Researcher: The target is a RidA family protein from Alphaproteobacteria: MATKKPTRQFIQLSEGELNYAMSRAVVQGDWCFVSGTMGYDYKKQELPESAAQQAMNTFTNIRQALDAAGFELGHTVRVQYTVSDRKYVKEVLPIIKAHFDKILPAATMVLAEMVDPKGKIEIEVTCFKGA

The starting antibody Fv is: VH: EVQLVQSGAEVKKPGSSVKVSCKASGYTFNKYTISWVRQAPGQGLEWMGEIVPIFDTAYYAQKFQGRVTITADESTSTAYMELSSLRSEDTAVYYCARGNQEFPGFDYWGQGTLVTVSS VL: NFMLTQPHSVSESPGKTVTISCTRSSGSIKANAVQWYQQRPGSAPTTVIYRWDYRESGVPDRFSGSIDSSSNSASLTISGLKTEDEADYYCQSHESRSRPKVFGGGTKLTVL

Predicted complex (target, then binder):
């Protein structure tokens, strides 16, 4: 049976994604690419002050994007962390461990300023279902 | 504190045009879209189009393409919707609504402008 | 292109719970965020729920949103109904890569 080439699926959960020429996530076949995600609290409509709370919210937002795409965090094979200041690394590492301790994705962590000056951590993940 | 204040009601003849204004206050105007949504008497809500002020780009529903023009004046924080070649079925309340950057919908609405098209 | 289908009307007594459905005709309900708006007679709409289940500021916690992937629908639930809840309610969503916002047909809630 011939199979049709999988179409690219675009997950867009906010107005700003179209305005800045991006998607929250893109699905291609067994792959899902989640855009850099910060810890915006959609219930309170703010970025919280602490890096730990931003990290916790970031994982919540990533899980929401993955669920919309038909994926889950356990499918993560690659992750990048951007942390705005070295002093936040110790604060966010326990949260990272709580989410990835049994998934163990390939990872990069860098120090860099985010476009939003209140951002203390930004996380992007790449997921694969095919194994 | 966010407010969208629209121009007053209008009575128009078929074949003419109407231009409705929507003055925004309480936020940074060019960070948010402004959409226009209309509601005919006894009917539901219908999206007409939007302006993205930071890119000065308007997008329109196919039904209104060619008859509607949406513009924004950043210096006065005001959006405008002009509908041409008016027909009686264009009688409706016209709302402006602010698009939220964090979800694909509207967080604040103007008070509405009744446009009546009658001969 | 897709449609959002809502019941035309629902009614229930004060103090009871009502659920208003919003069924999406094509594409997954969970792939594109759903909003809910309340419109009292003679007034502009106001936003009550965004992103399926978040309440807008000032909205009582007796209003809640949910989704059901198996029926491809979103729901607005209002518990502890009050007479001031009598209004028209609209769901709204969009298609990926598309600017147009699509509203459901609206539901008139009567509190008897």
């Amino acid at each position: 049976m011939a199979t049709k080439k999988p179409t690219r699926q675009f997950i867009q959960l906010s107005e700003g994604e179209l305005n800045y020429a991006m998607s929250r996530a893109v699905v291609q076949g067994d792959w899902c690419f989640v855009s850099g995600t910060m810890g915006y609290d959609y219930k309170k409509q703010e970025l919280p002050e602490s890096a730990a709370q931003q990290a916790m919210n970031t994982f919540t937002n990533i899980r929401q994007a993955l669920d919309a795409a038909g994926f889950e965090l356990g499918h993560t094979v690659r992750v990048q962390y951007t942390v705005s200041d070295r002093k936040y690394v110790k604060e966010v590492l326990p949260i990272i461990k709580a989410h990835f301790d049994k998934i163990l994705p390939a990872a990069t962590m860098v120090l860099a300023e985010m476009v939003d000056p209140k951002g203390k951590i930004e996380i992007e993940v790449t997921c694969f279902k095919g194994a | 504190e966010v407010q969208l204040v629209q121009s007053g009601a209008e009575v128009k003849k078929p074949g003419s045009s109407v231009k409705v204004s929507c003055k925004a206050s309480g936020y940074t105007f060019n960070k948010y879209t402004i959409s226009w949504v209309r509601q005919a008497p006894g009917q539901g809500l219908e999206w007409m189009g939007e302006i993205v002020p930071i890119f000065d780009t308007a997008y329109y529903a196919q039904k209104f393409q060619g008859r509607v023009t949406i513009t924004a004046d950043e210096s006065t924080s005001t959006a405008y919707m002009e509908l041409s070649s008016l027909r009686s079925e264009d009688t409706a309340v016209y709302y402006c609504a602010r698009g939220n950057q964090e979800f694909p919908g509207f967080d604040y609405w103007g008070q509405g402008t009744l446009v009546t098209v009658s001969s | 292109n897709f449609m959002l289908t809502q019941p035309h009307s629902v009614s229930e007594s004060p103090g009871k719970t009502v659920t208003i459905s919003c069924t999406r005709s094509s594409g997954s309900i969970k792939a594109n965020a759903v909003q809910w708006y309340q419109q009292r007679p003679g007034s502009a709409p106001t936003t009550v729920i965004y992103r399926w289940d978040y309440r807008e500021s000032g909205v009582p916690d007796r209003f809640s949103g949910s989704i059901d992937s198996s029926s491809n629908s979103a729901s607005l639930t209002i518990s502890g109904l009050k007479t001031e809840d009598e209004a028209d309610y609209y769901c709204q969503s969009h298609e990926s890569r598309s600017r147009p916002k699509v509203f459901g047909g609206g539901t008139k809630l009567t509190v008897l």

Modeller: All structures and binding outcomes here are computational estimates, and none has been measured.

Researcher: Numbering each chain sequentially, what does VL S28→N do?

Modeller: It is predicted to be tolerated, without benefit. In CDR-L1, serine has no stable partner, and the longer asparagine only grazes target Q9 and A68. Elsewhere, VL H94 and R99 lose hydrogen bonds to the target backbone. The start remains the working design.

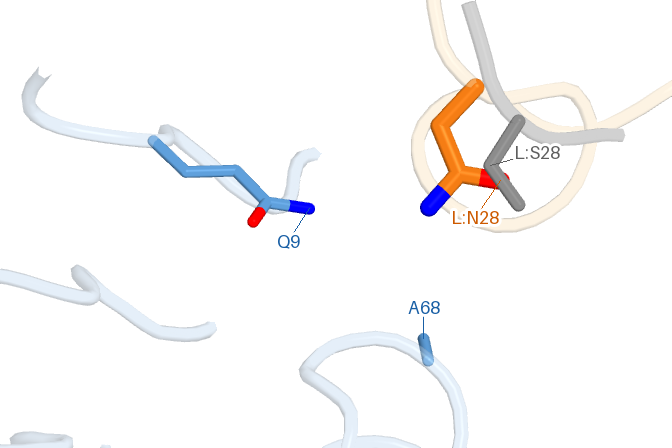
VL S28→N is shown with target Q9 and A68, the old side chain in gray, the new in orange and target residues in blue. These views use one predicted model apiece and draw its polar contacts as dashes; the text counts only contacts that most of the models share.

Researcher: What about VH T33→V with VH F55→K?

Modeller: The calculation disfavors this mutant, so it is dropped. VH T33 in CDR-H1 lightly touches target E15 and N19, while VH F55 in CDR-H2 rests against N19. The mutant has no reliable bound structure. Losing a hydroxyl or an aromatic face could matter, but the effects cannot be separated.

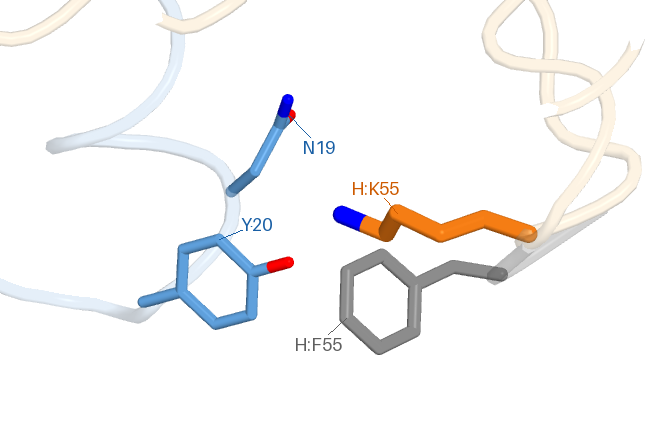
VH F55→K is shown with target N19 and Y20.

Researcher: And VH N100→H, in CDR-H3?

Modeller: Predicted binding is about the same, and the swap is not kept. Asparagine brushes target E15 and Q45, whereas histidine brushes E15 and G16. Nearby, VH F103 gains packing against target Y40 and Y42, while VH E102 loses its contact with Y42. Such gains and losses may cancel.

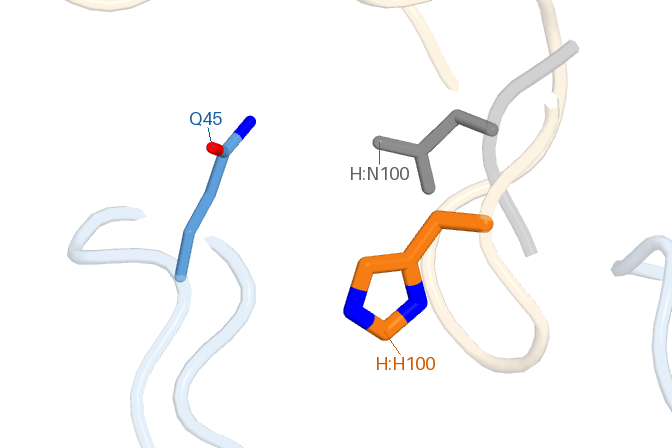
VH N100→H is shown with target Q45.

Researcher: What happens next door with VH Q101→N?

Modeller: It is predicted to be neutral, so glutamine stays. Either residue hydrogen-bonds through its main chain to the backbone of target E15 and G16, which probably explains why shortening the side chain matters little.

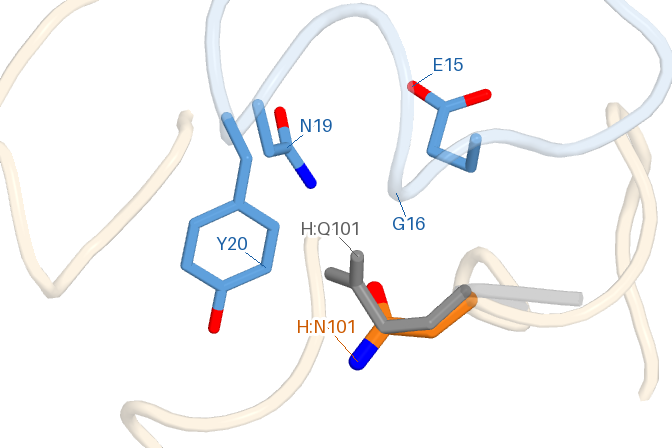
VH Q101→N is shown with target E15, G16, N19 and Y20.

Researcher: How does VL K30→S with VL R51→K fare?

Modeller: It is predicted to impair binding severely and is discarded. VL K30 in CDR-L1 lies against target D67, forming a salt bridge and bonding to its backbone. VL R51 in CDR-L2 hydrogen-bonds to target Q64 and the L13 backbone, and leans on Y42. The mutant cannot be placed confidently. Serine lacks the charge for a salt bridge, and lysine lacks arginine's flat array of hydrogen-bond donors, so either swap could contribute.

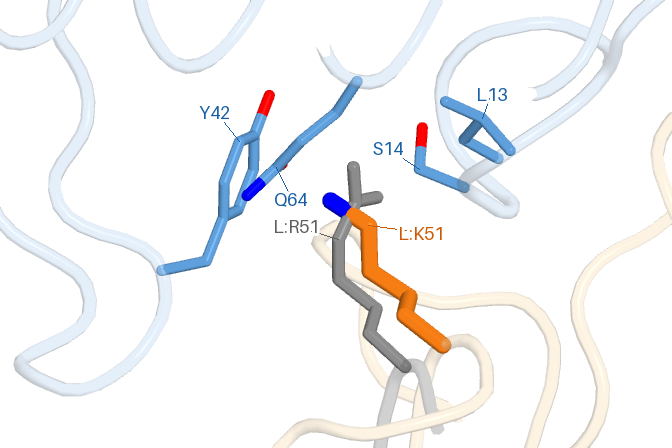
VL R51→K is shown with target L13, S14, Y42 and Q64.

Researcher: What about VL Y54→D with VL R99→L?

Modeller: This pair is strongly disfavored by the calculation, and the working design stands. VL Y54 in CDR-L2 covers target Y42 and K43. VL R99 in CDR-L3 lies along target L18, hydrogen-bonding to its backbone and to N19. Removing the ring or those donors plausibly hurts, but the mutant's contacts are uncertain and neither swap is isolated.

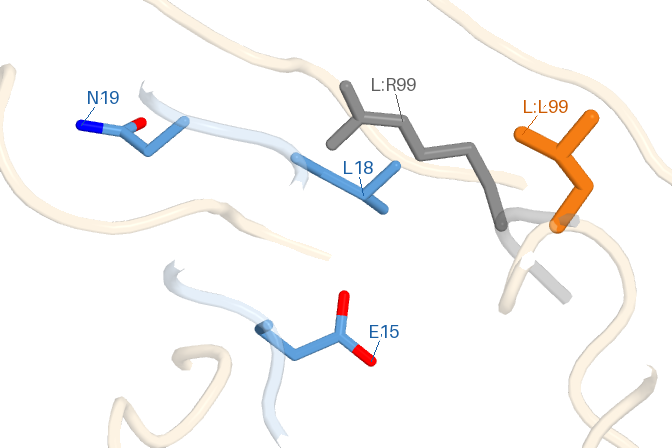
VL R99→L is shown with target E15, L18 and N19.

Researcher: And VL S96→E, in CDR-L3?

Modeller: The calculation is indifferent, so serine is retained. It sits against target F10 and bonds to its backbone, while glutamate only skims Q9, F10 and Q12. A new main-chain hydrogen bond between VL A31 and target Q12 may compensate.

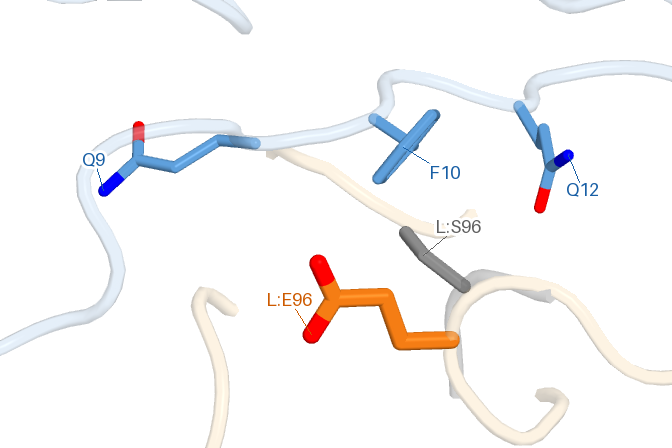
VL S96→E is shown with target Q9, F10 and Q12.

Researcher: What does VL R51→I do alone?

Modeller: It is predicted to be damaging, and arginine stays. No dependable bound arrangement emerges. Isoleucine's side chain cannot replace the hydrogen bonds to target Q64 and the L13 backbone, suggesting that this site suits arginine's reach and polar tip. The earlier lysine mutant fits that reading, although it carries a second swap.

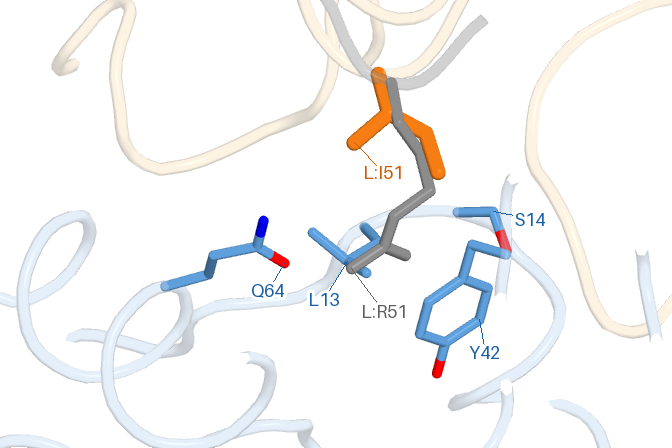
VL R51→I is shown with target L13, S14, Y42 and Q64.

Researcher: How about VH E102→F, in CDR-H3?

Modeller: This is predicted to improve binding and becomes the working design. Glutamate lies against target Y40 and Y42; phenylalanine keeps those contacts and extends to Q45. An aromatic ring probably suits this tyrosine patch better than a carboxylate, which is costly to strip of water. The surroundings shift too: target Q45 gains a hydrogen bond from VH N100 and loses the one with VL E56, while VL Y50 adds a bond to the target K43 backbone.

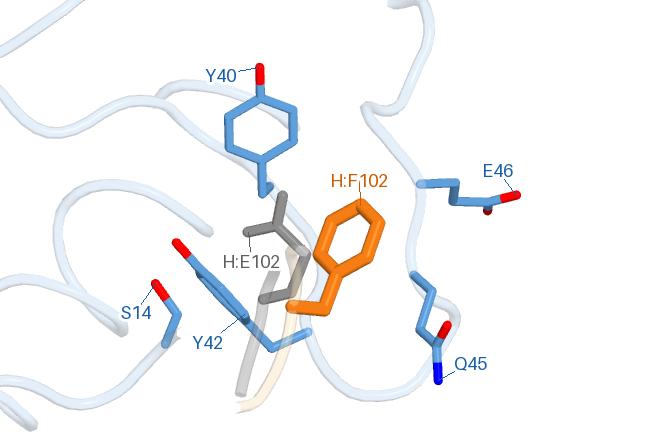
VH E102→F is shown with target S14, Y40, Y42, Q45 and E46.

Researcher: On that background, what about VL Y50→L with VL Y54→F?

Modeller: Binding is predicted to be impaired, so neither is kept. VL Y50, a framework residue, hydrogen-bonds to target Q45 and the backbone of Y42 and K43, whereas leucine makes no lasting contact. VL F54 still meets target K43 but no longer Y42. The lost polar network is a plausible cause, though both swaps may contribute.

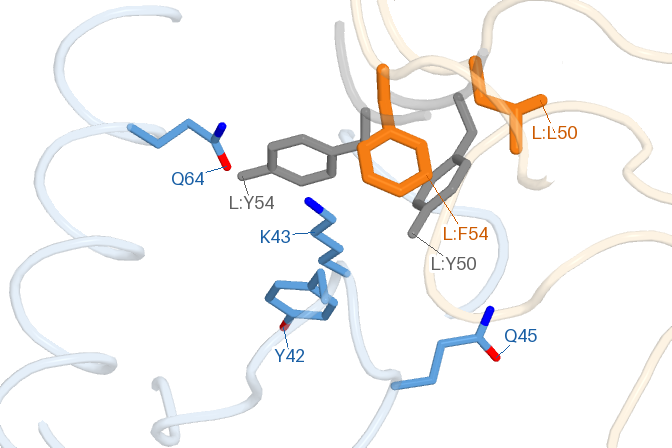
VL Y50→L and Y54→F are shown with target Y42, K43, Q45 and Q64.

Researcher: And VH D107→A, in CDR-H3?

Modeller: The calculation favors it, and it joins the working design. Neither residue has a stable contact with the target. Elsewhere, VH T33 gains a hydrogen bond to target E15, VL R99 loses its salt bridge to that residue, and VL E56 replaces VH N100 in bonding to target Q45. These exchanges do not clearly explain the gain.

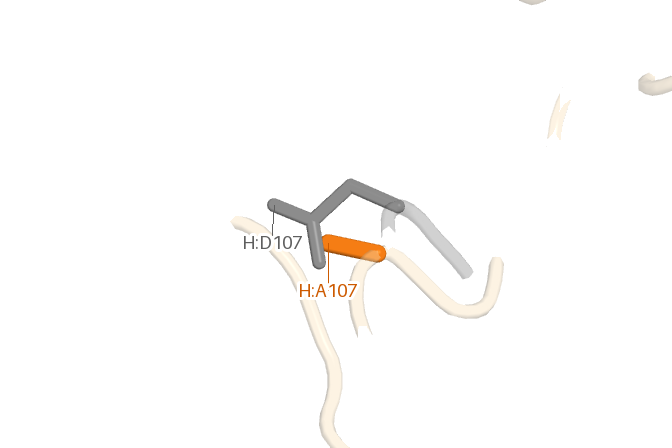
VH D107→A is shown, with no target residue close enough to draw.

Researcher: What happens with VL S28→N and VL W52→Y together?

Modeller: The pair is predicted to be advantageous, and both are carried forward. Unlike serine, VL N28 now hydrogen-bonds to target Q9 and the A68 backbone. In CDR-L2, VL W52 rests on target L13, which the smaller tyrosine scarcely reaches. VL K30 also loses some contact with target D67. The new bonds may help, but VL S28→N alone is neutral on the starting background, so neither swap can take sole credit.

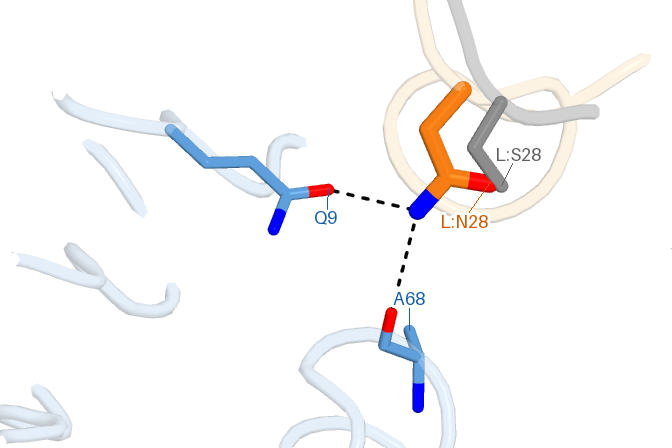
VL S28→N is shown with target Q9 and A68.

Researcher: How about VL R97→I, in CDR-L3?

Modeller: It is predicted to be tolerated, leaving the working design unchanged. Both side chains press against target F10, suggesting that nonpolar contact matters more here than charge.

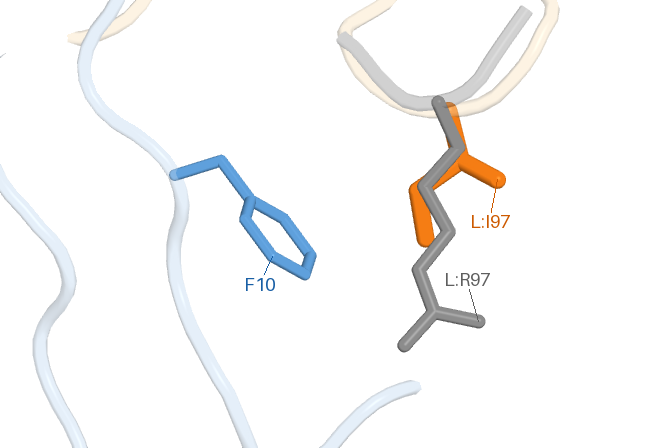
VL R97→I is shown with target F10.

Researcher: And VL E56→L, in CDR-L2?

Modeller: Predicted binding hardly moves, and glutamate stays. Its hydrogen bond to target Q45 gives way to a glancing touch from leucine, so that bond appears dispensable.

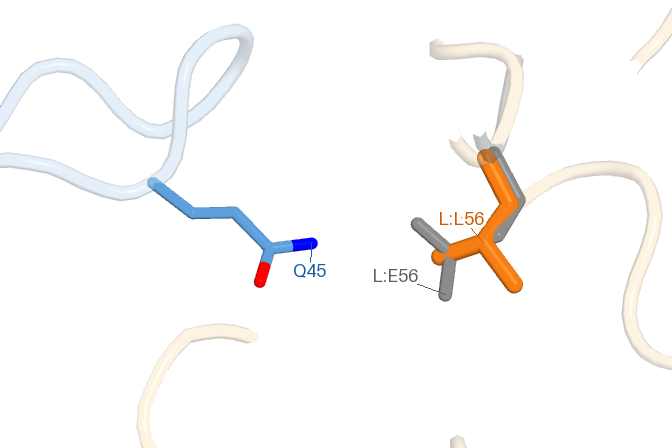
VL E56→L is shown with target Q45.

Researcher: Which design ranks best overall?

Modeller: The one carrying VH E102→F, VH D107→A, VL S28→N and VL W52→Y. It is predicted to bind far better than the start, with a confidently modelled interface.

Its sequence is: VH: EVQLVQSGAEVKKPGSSVKVSCKASGYTFNKYTISWVRQAPGQGLEWMGEIVPIFDTAYYAQKFQGRVTITADESTSTAYMELSSLRSEDTAVYYCARGNQFFPGFAYWGQGTLVTVSS VL: NFMLTQPHSVSESPGKTVTISCTRSSGNIKANAVQWYQQRPGSAPTTVIYRYDYRESGVPDRFSGSIDSSSNSASLTISGLKTEDEADYYCQSHESRSRPKVFGGGTKLTVL

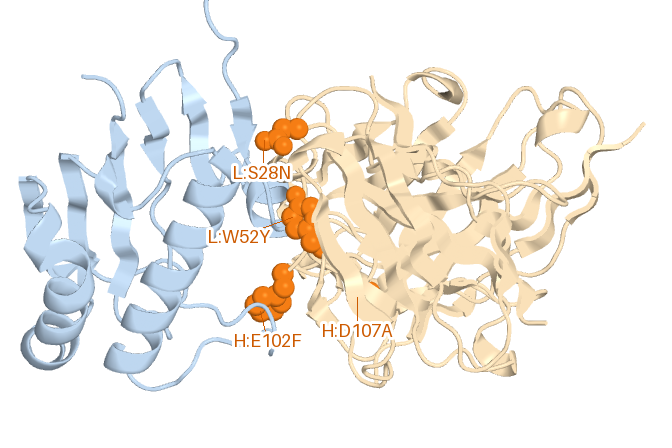
The whole final complex is shown with the target in pale blue, the binder in pale orange and side chains that differ from the start as orange spheres.

Researcher: What does this target want from a binder?

Modeller: The predictions favor an aromatic ring at VH 102 against target Y40 and Y42, and arginine at VL 51 reaching target Q64 and the L13 backbone. They also prefer alanine to aspartate at VH 107, for unclear reasons, and VL N28 together with Y52.

Paired swaps give less specific support for keeping tyrosines at VL 50 and 54 beside target Y42 and K43, VL K30 opposite target D67, and VL R99, VH T33 and VH F55 around target N19. VH 100 and 101 and VL 56, 96 and 97 each accept the swap tried. The calculations argue against isoleucine at VL 51, and against combined swaps that strip rings or hydrogen-bond donors from those supporting positions.